# Fitting a helical minibinder to a Bacillota carrier domain

The target is a carrier domain-containing protein from Bacillota: MNIKKYEVYKMMANILNVEINQISKINYDDDFANYGMTSILAIKLVVMLEEKYNFEFHDSDLLFDKFNTFNKLFALLESY

The starting binder has 66 residues: MDEELERLAIAVIEKMRRIIRKQRKREEEGEEDEEEEEEEEEELEELKGILDYLWKYMAKLELENR

The predicted pose of the binder on its target:
């Protein structure tokens, strides 16, 4: 699918309750947990992405460290 | 063995997805039900505890390379 990074930054900013410019500065290989991401918030991000782009992640793609960095997340999204 | 842990984690994740989808729909429609929201938050916290444990254990197994 065609994903705009800015839309994902907005979702992350909303979830983590921070300004979007703090999200855009995150190193793309840095674990989101270092910025306050929790398992509940990670699943919330998943649901928001599924709603925004009208698809469903495969269950196996939602197992631990599969999408915990921007590089992994964007690669995963592009596979759909 | 790892398959059983994966299955459990998937089941927990699916239950968390279902609850969160319900919460988001209620919020989008402007509906509020404080009792249902409280029950959902309690269930999510329980599921979070289980999922956090499973993710830590699975990450540990991956590092040990068995």
């Amino acid at each position: 699918m065609n994903i705009k990074k800015y839309e994902v930054y907005k979702m992350m900013a909303n979830i983590l309750n921070v300004e979007i410019n703090q999200i855009s500065k995150i190193n793309y290989d840095d674990d989101f947990a270092n910025y306050g991401m929790t398992s509940i918030l990670a699943i919330k991000l998943v649901v928001m992405l599924e709603e925004k782009y009208n698809f469903e992640f495969h269950d196996s793609d939602l197992l631990f460290d599969k999408f915990n960095t921007f590089n992994k997340l964007f690669a995963l999204l592009e596979s759909y | 063995m790892d398959e059983e842990l994966e299955r459990l984690a998937i089941a927990v994740i699916e239950k968390m997805r279902r609850i969160i989808r319900k919460q988001r729909k209620r919020e989008e429609e402007g509906e509020e039900d404080e009792e249902e929201e409280e029950e959902e938050e309690e269930e999510l916290e329980e599921l979070k505890g289980i999922l956090d444990y499973l993710w830590k254990y699975m990450a540990k197994l991956e590092l040990e390379n068995r």

The target site is mostly helical. I40, I43, V47, L62, L63 and F64 supply hydrophobic surface, S39 offers a hydroxyl, and E50, E51, E56 and D59 form an acidic rim. The binder's helix 1 runs from L63 across I43 and V47 to E51, while its helix 2 lies along I40, S39 and F64.

All structures and outcomes here are model predictions, with nothing measured in the lab. Each trial starts from the best design so far, called the working design, and is compared with it.

## Around the target's D59, V47 and F64

Trial 1 is E14K, and the binder carrying it is predicted to bind better. The old helix 1 glutamate sits close to the target's D59, putting like charges together. Lysine forms a salt bridge with D59 and also leans against the target's L62, although the binder's R17 gives up its own contacts with both. Turning repulsion into attraction is the likely benefit. E14K enters the working design.

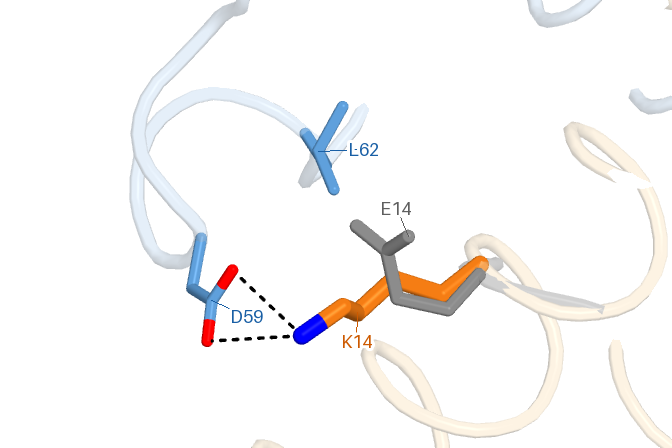
E14K beside the target's D59 and L62, with the old side chain gray, the new one orange and target residues blue. In every panel, a dashed line is a polar contact in that particular model; only those that persist from model to model count as bonds in the text.

Following K14R+I20P in trial 2, the complex shows much weaker predicted binding. The model finds no reliable placement for the binder, so there are no new contacts to read. Arginine keeps the charge at 14, but proline replaces an isoleucine that rests on the target's I43, K44 and V47. Proline lacks a backbone NH and disrupts helices, making it the likelier cause, though this pair alone cannot prove it. Both replacements are dropped.

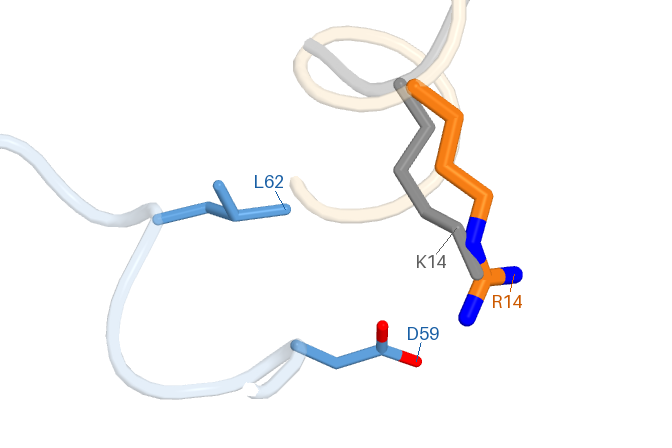
K14R laid onto the earlier design's pose, with the target's D59 and L62.

With I20V+W55Y in trial 3, predicted binding to the target is greatly enhanced. The smaller valine keeps the target's K44 and V47 but lets go of I43. On helix 2, W55 only grazes the target's D65 in the working design, whereas tyrosine lies against the target's F64 and hydrogen bonds to its backbone. An aromatic ring with a polar tip plausibly suits that spot, but this trial cannot divide the credit. Both replacements are carried forward.

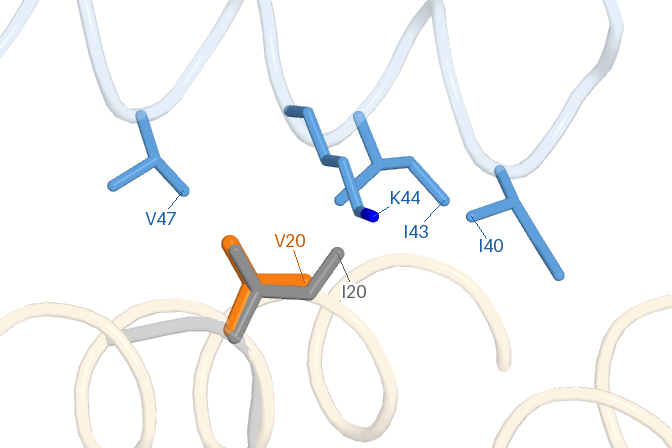
I20V with the target's I40, I43, K44 and V47.

## The hydrophobic patch and its acidic rim

Carrying I13K+K48L in trial 4, the binder is predicted to bind far worse. K13 keeps the isoleucine's neighbors, the target's I43, L62 and L63, and adds a hydrogen bond to the L62 backbone. L48 touches the target's I40, as the lysine does. Elsewhere, the binder's D52 and Y55 lose their hydrogen bonds to S39 and F64. Placing a charge among hydrophobic side chains probably costs more than the new bond returns, although K48L may contribute. Neither is kept.

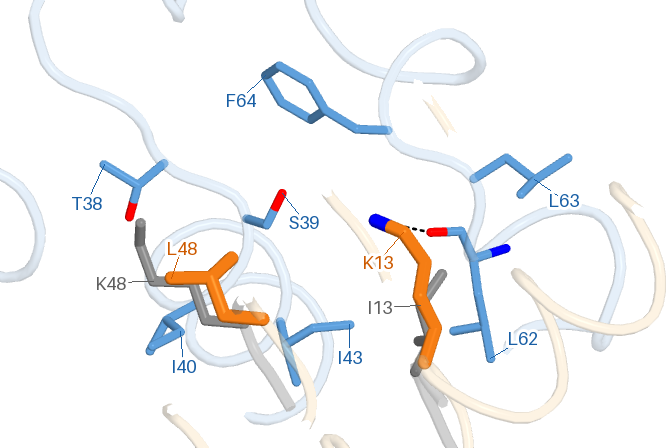
I13K+K48L near the target's I40, I43, L62 and L63.

After R17Q+E62A in trial 5, the complex shows essentially unchanged predicted binding. Glutamine swaps the arginine's salt bridge with the target's E50 for a hydrogen bond, keeps V47 and reaches L62, which may compensate. The binder's position 62 has no lasting contact as either residue. The working design stays as it is.

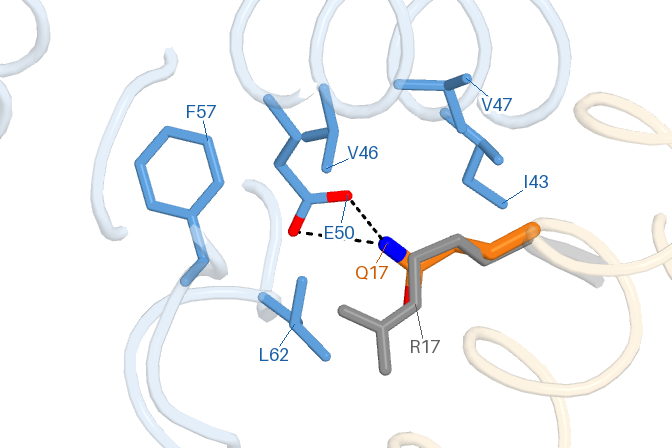
R17Q with the target's V47, E50 and L62.

Trial 6, E6K+Y53S, leaves predicted binding about the same. Glutamate and lysine at 6 both rest against the target's L63, suggesting that the carbon stem matters more here than the charge. Position 53 stays clear of the target before and after. Neither replacement is adopted.

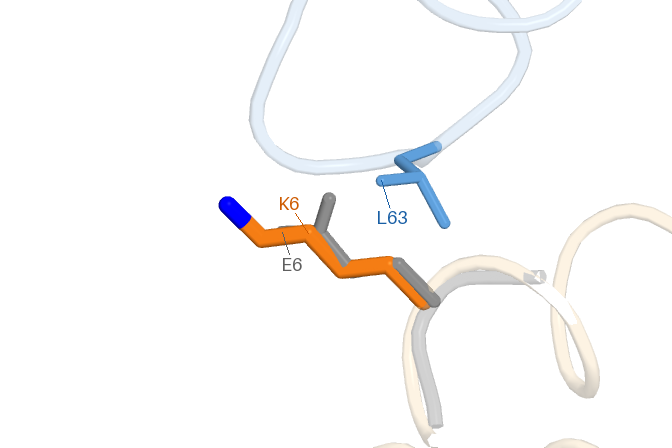
E6K beside the target's L63.

Carrying R17Q+E45Q in trial 7, the binder is expected to bind much like the working design. Q17 again hydrogen bonds to the target's E50 and touches V47 and L62. Position 45 on helix 2 only brushes the target's I40, charged or neutral. The pair is set aside.

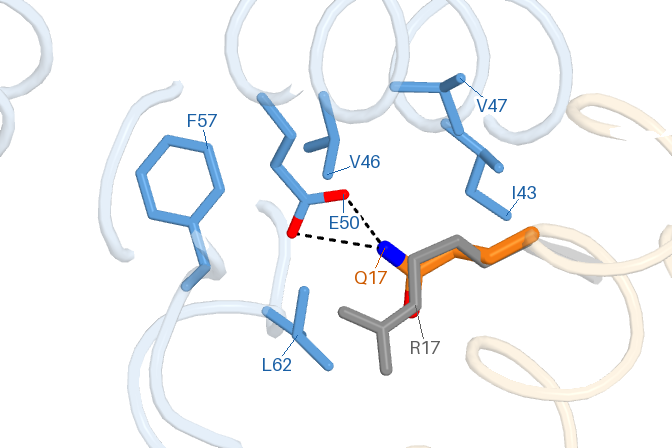
R17Q among the target's V47, E50 and L62.

Following R17Y+L51E in trial 8, the complex shows strongly impaired predicted binding. Tyrosine covers the target's V46, V47 and E50, hydrogen bonding to E50 in place of the salt bridge. The binder's new E51 hydrogen bonds to the target's S39, where leucine makes a nonpolar contact.

Meanwhile, the binder loses its R21 bridge to E50, its D52 bond to S39 and its Y55 bond to F64. The bulky ring may crowd the rim, or the glutamate may compete with D52 for S39. Either way, the new bonds appear to come at the expense of existing ones, and both replacements are discarded.

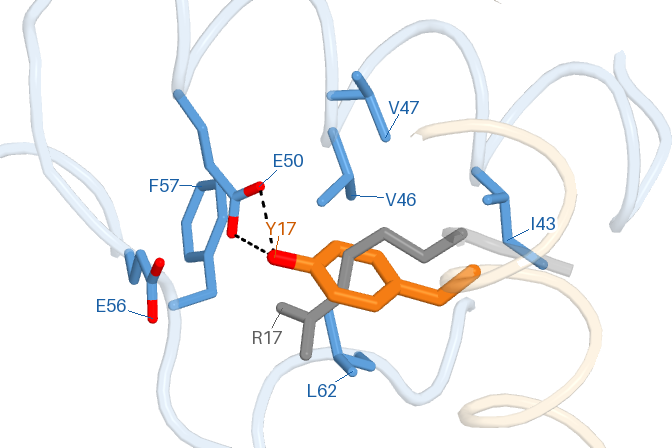
R17Y with the target's V46, V47 and E50.

## The binder's loop and helix 2

With E32K+E45Q in trial 9, predicted binding is unaltered. Position 32 lies in the binder's loop and has no persistent target contact with either charge, while 45 still just skims the target's I40. The working design remains.

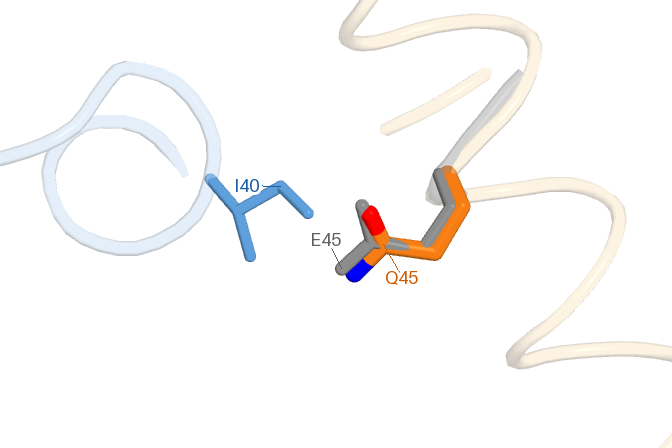
E45Q near the target's I40.

Carrying E40L in trial 10, the binder is predicted to bind about as well. Neither side chain at this helix 2 position engages the target. The binder's nearby L44 does gain contact with the target's I40, with no evident benefit, so E40L is left out.

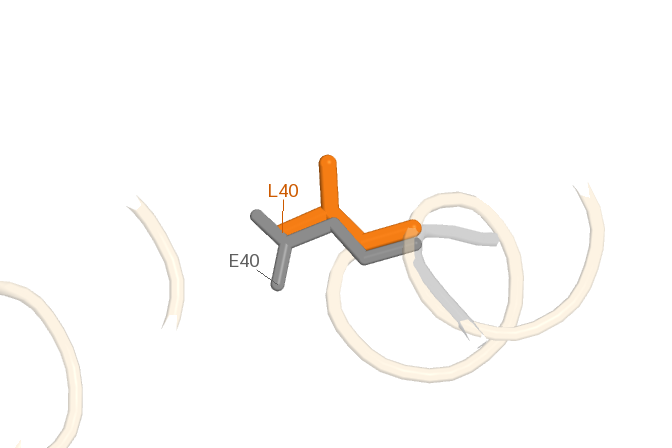
E40L, with no target residue close enough to draw.

Trial 11 is E45Q alone, and the complex shows no real change in predicted binding. Both residues make only glancing contact with the target's I40, which has no charge to distinguish acid from amide. It is not retained.

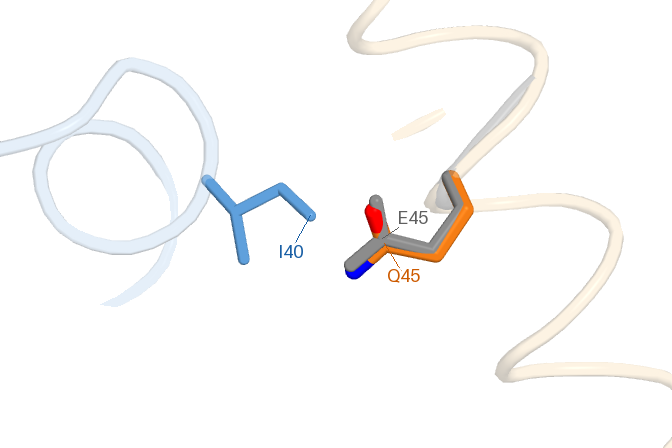
E45Q alongside the target's I40.

Following K60I in trial 12, computed binding holds level. Neither lysine nor isoleucine meets the target consistently from this late position in helix 2, so the added hydrophobic surface presumably has no partner. K60 stays.

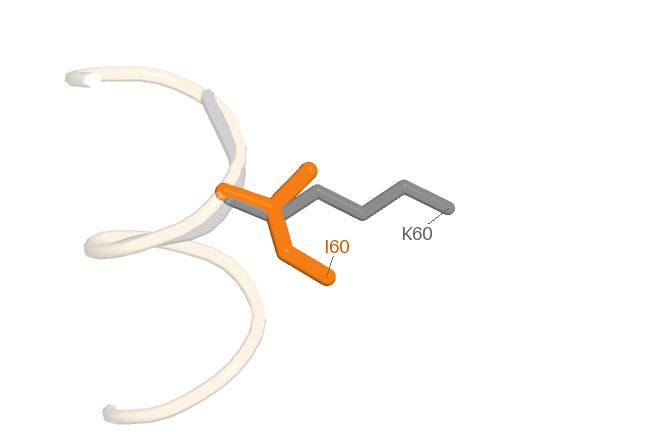
K60I, with no target residue near enough to show.

## Along helix 1 and across to the target's S39

Carrying K14V+D52L in trial 13, the binder is predicted to bind worse. Valine loses the salt bridge to the target's D59 and scarcely reaches D59 or L62. Leucine at 52 loses the hydrogen bond to the target's S39 and finds nothing in exchange. The binder's R17 picks up a bridge to D59 while leaving V47, apparently too little to compensate. Either lost polar contact could explain the decline, and both replacements are dropped.

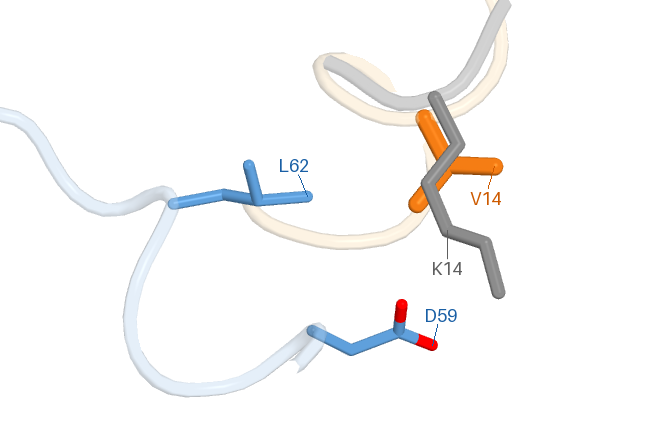
K14V with the target's D59 and L62.

After I10V in trial 14, the complex shows similar predicted binding. Valine contacts the target's D59 and L63 just as isoleucine does, so the extra carbon seems dispensable. I10 stays.

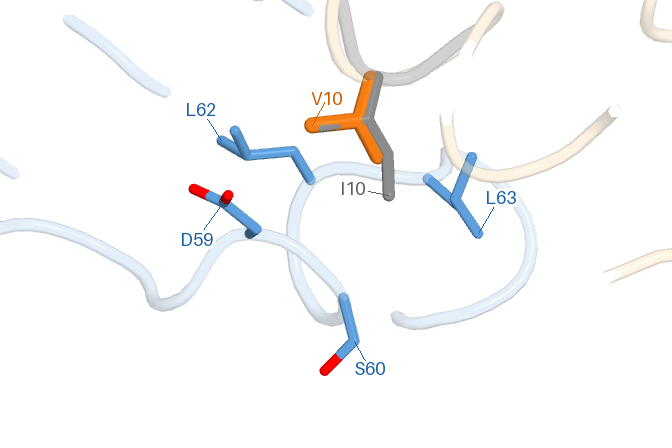
I10V beside the target's D59 and L63.

With V20L in trial 15, predicted binding is effectively unaltered. Leucine keeps the target's K44 and trades V47 for I43, apparently an even exchange of hydrophobic partners. The working design keeps valine.

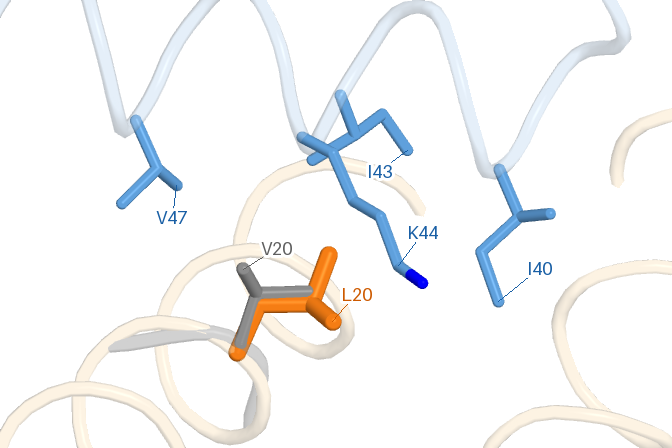
V20L with the target's I43, K44 and V47.

Carrying R17Q alone in trial 16, the binder is predicted to be neither better nor worse. Glutamine hydrogen bonds to the target's E50 and adds L62, while the binder's R21 loses its bridge to E56 and R24 leaves V47, as in trials 5 and 7. Position 17 therefore does not seem to require a positive charge. Arginine stays.

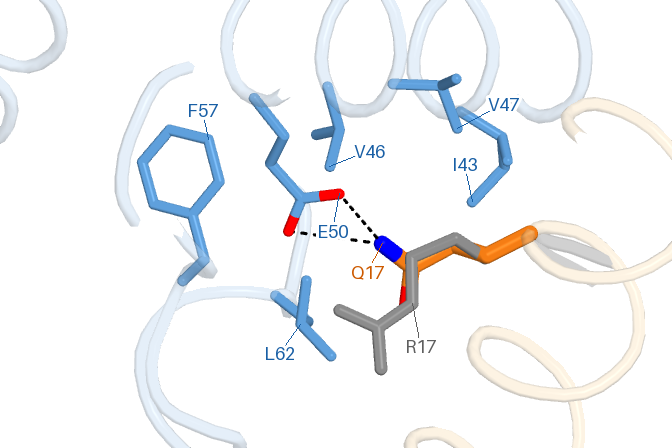
R17Q near the target's V47, E50 and L62.

Following V20I in trial 17, the complex shows about the same predicted binding. The restored isoleucine regains the target's I43 alongside K44 and V47, while the binder's R24 loses V47. Since undoing I20V makes little difference, W55Y most likely accounts for the large gain in trial 3. Valine remains in place.

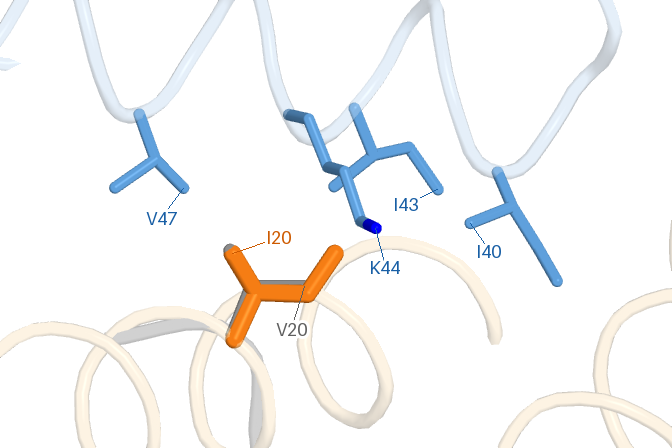
V20I with the target's I43, K44 and V47.

Trial 18, M16I+R21S, leaves predicted binding much as it is. Isoleucine takes over the methionine's contacts with the target's I40 and I43. Serine gives up the arginine's salt bridges to the target's E50 and E56 and hardly reaches V47. The contacts do not explain why that loss costs so little. Neither replacement is taken up.

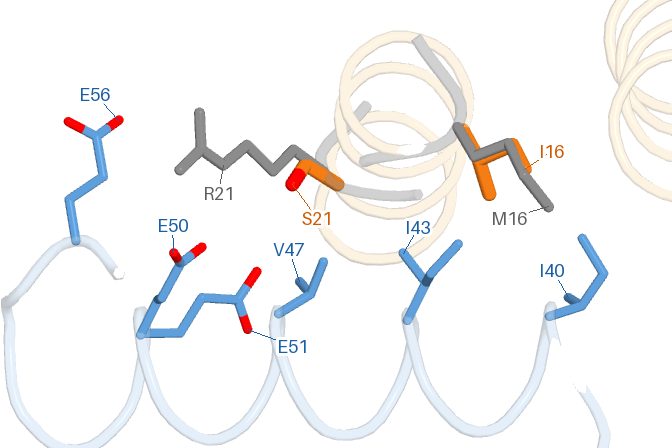
M16I+R21S with the target's I40, I43, V47, E50 and E56.

Carrying K14R in trial 19, the binder is unchanged in predicted binding. Arginine preserves the salt bridge with the target's D59, though it lacks the lysine's snug contact with D59 and L62. This tolerance, seen in a later working design, supports proline as the problem in trial 2. Lysine stays.

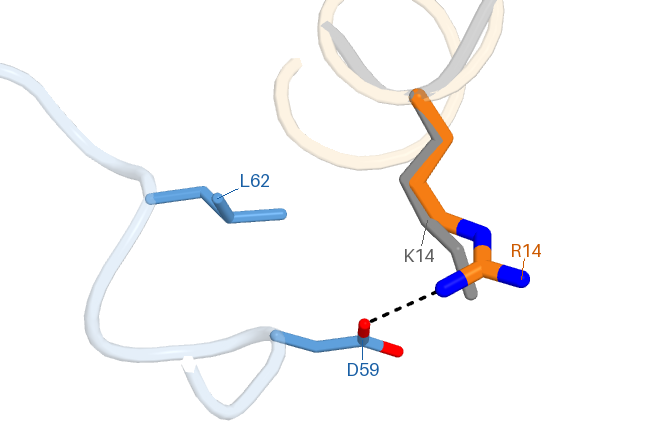
K14R beside the target's D59 and L62.

## The whole interface

The best design overall is the one from trial 3, carrying E14K+I20V+W55Y. It has a confidently modelled interface and is predicted to bind far better than the start.

Its sequence is: MDEELERLAIAVIKKMRRIVRKQRKREEEGEEDEEEEEEEEEELEELKGILDYLYKYMAKLELENR

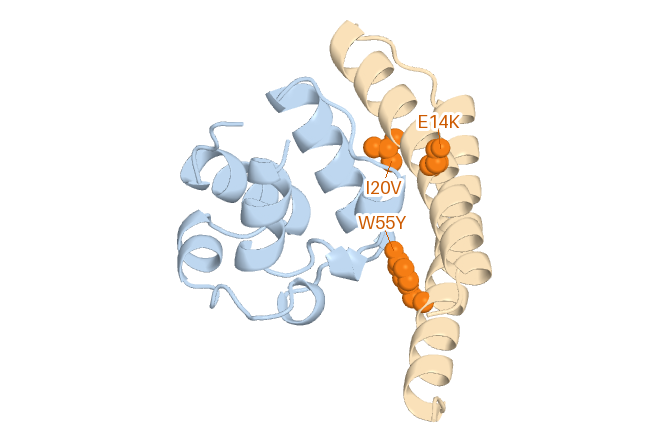
The final complex, with the target pale blue, the binder pale orange and side chains that differ from the start as orange spheres.

The predictions favor a positive side chain at binder position 14, either lysine or arginine, facing the target's D59. They also favor tyrosine at 55, where it can lie against the target's F64 and hydrogen bond to its backbone.

Binder positions 10, 13, 16 and 20 form a hydrophobic strip over the target's L63, L62, I43, I40 and V47. Size is somewhat flexible: 10 accepts isoleucine or valine, 16 methionine or isoleucine, and 20 valine, isoleucine or leucine. On helix 2, L51 and D52 are worth keeping beside the target's S39. The D52 hydrogen bond is missing in the unfavorable trials 4, 8 and 13, although no trial tests it alone.

The binder's R17, R21 and R24 complement the target's acidic rim, but 17 accepts glutamine and 21 accepts serine alongside M16I. Replacements at binder positions 6, 32, 40, 45, 53, 60 and 62 make little predicted difference.

The predictions argue against an acid facing D59 and proline in the middle of helix 1. With less certainty, because they come only in pairs, they also discourage a charge at 13 or 51, a bulky ring at 17, and nonpolar replacements for the polar contacts at 14 and 52.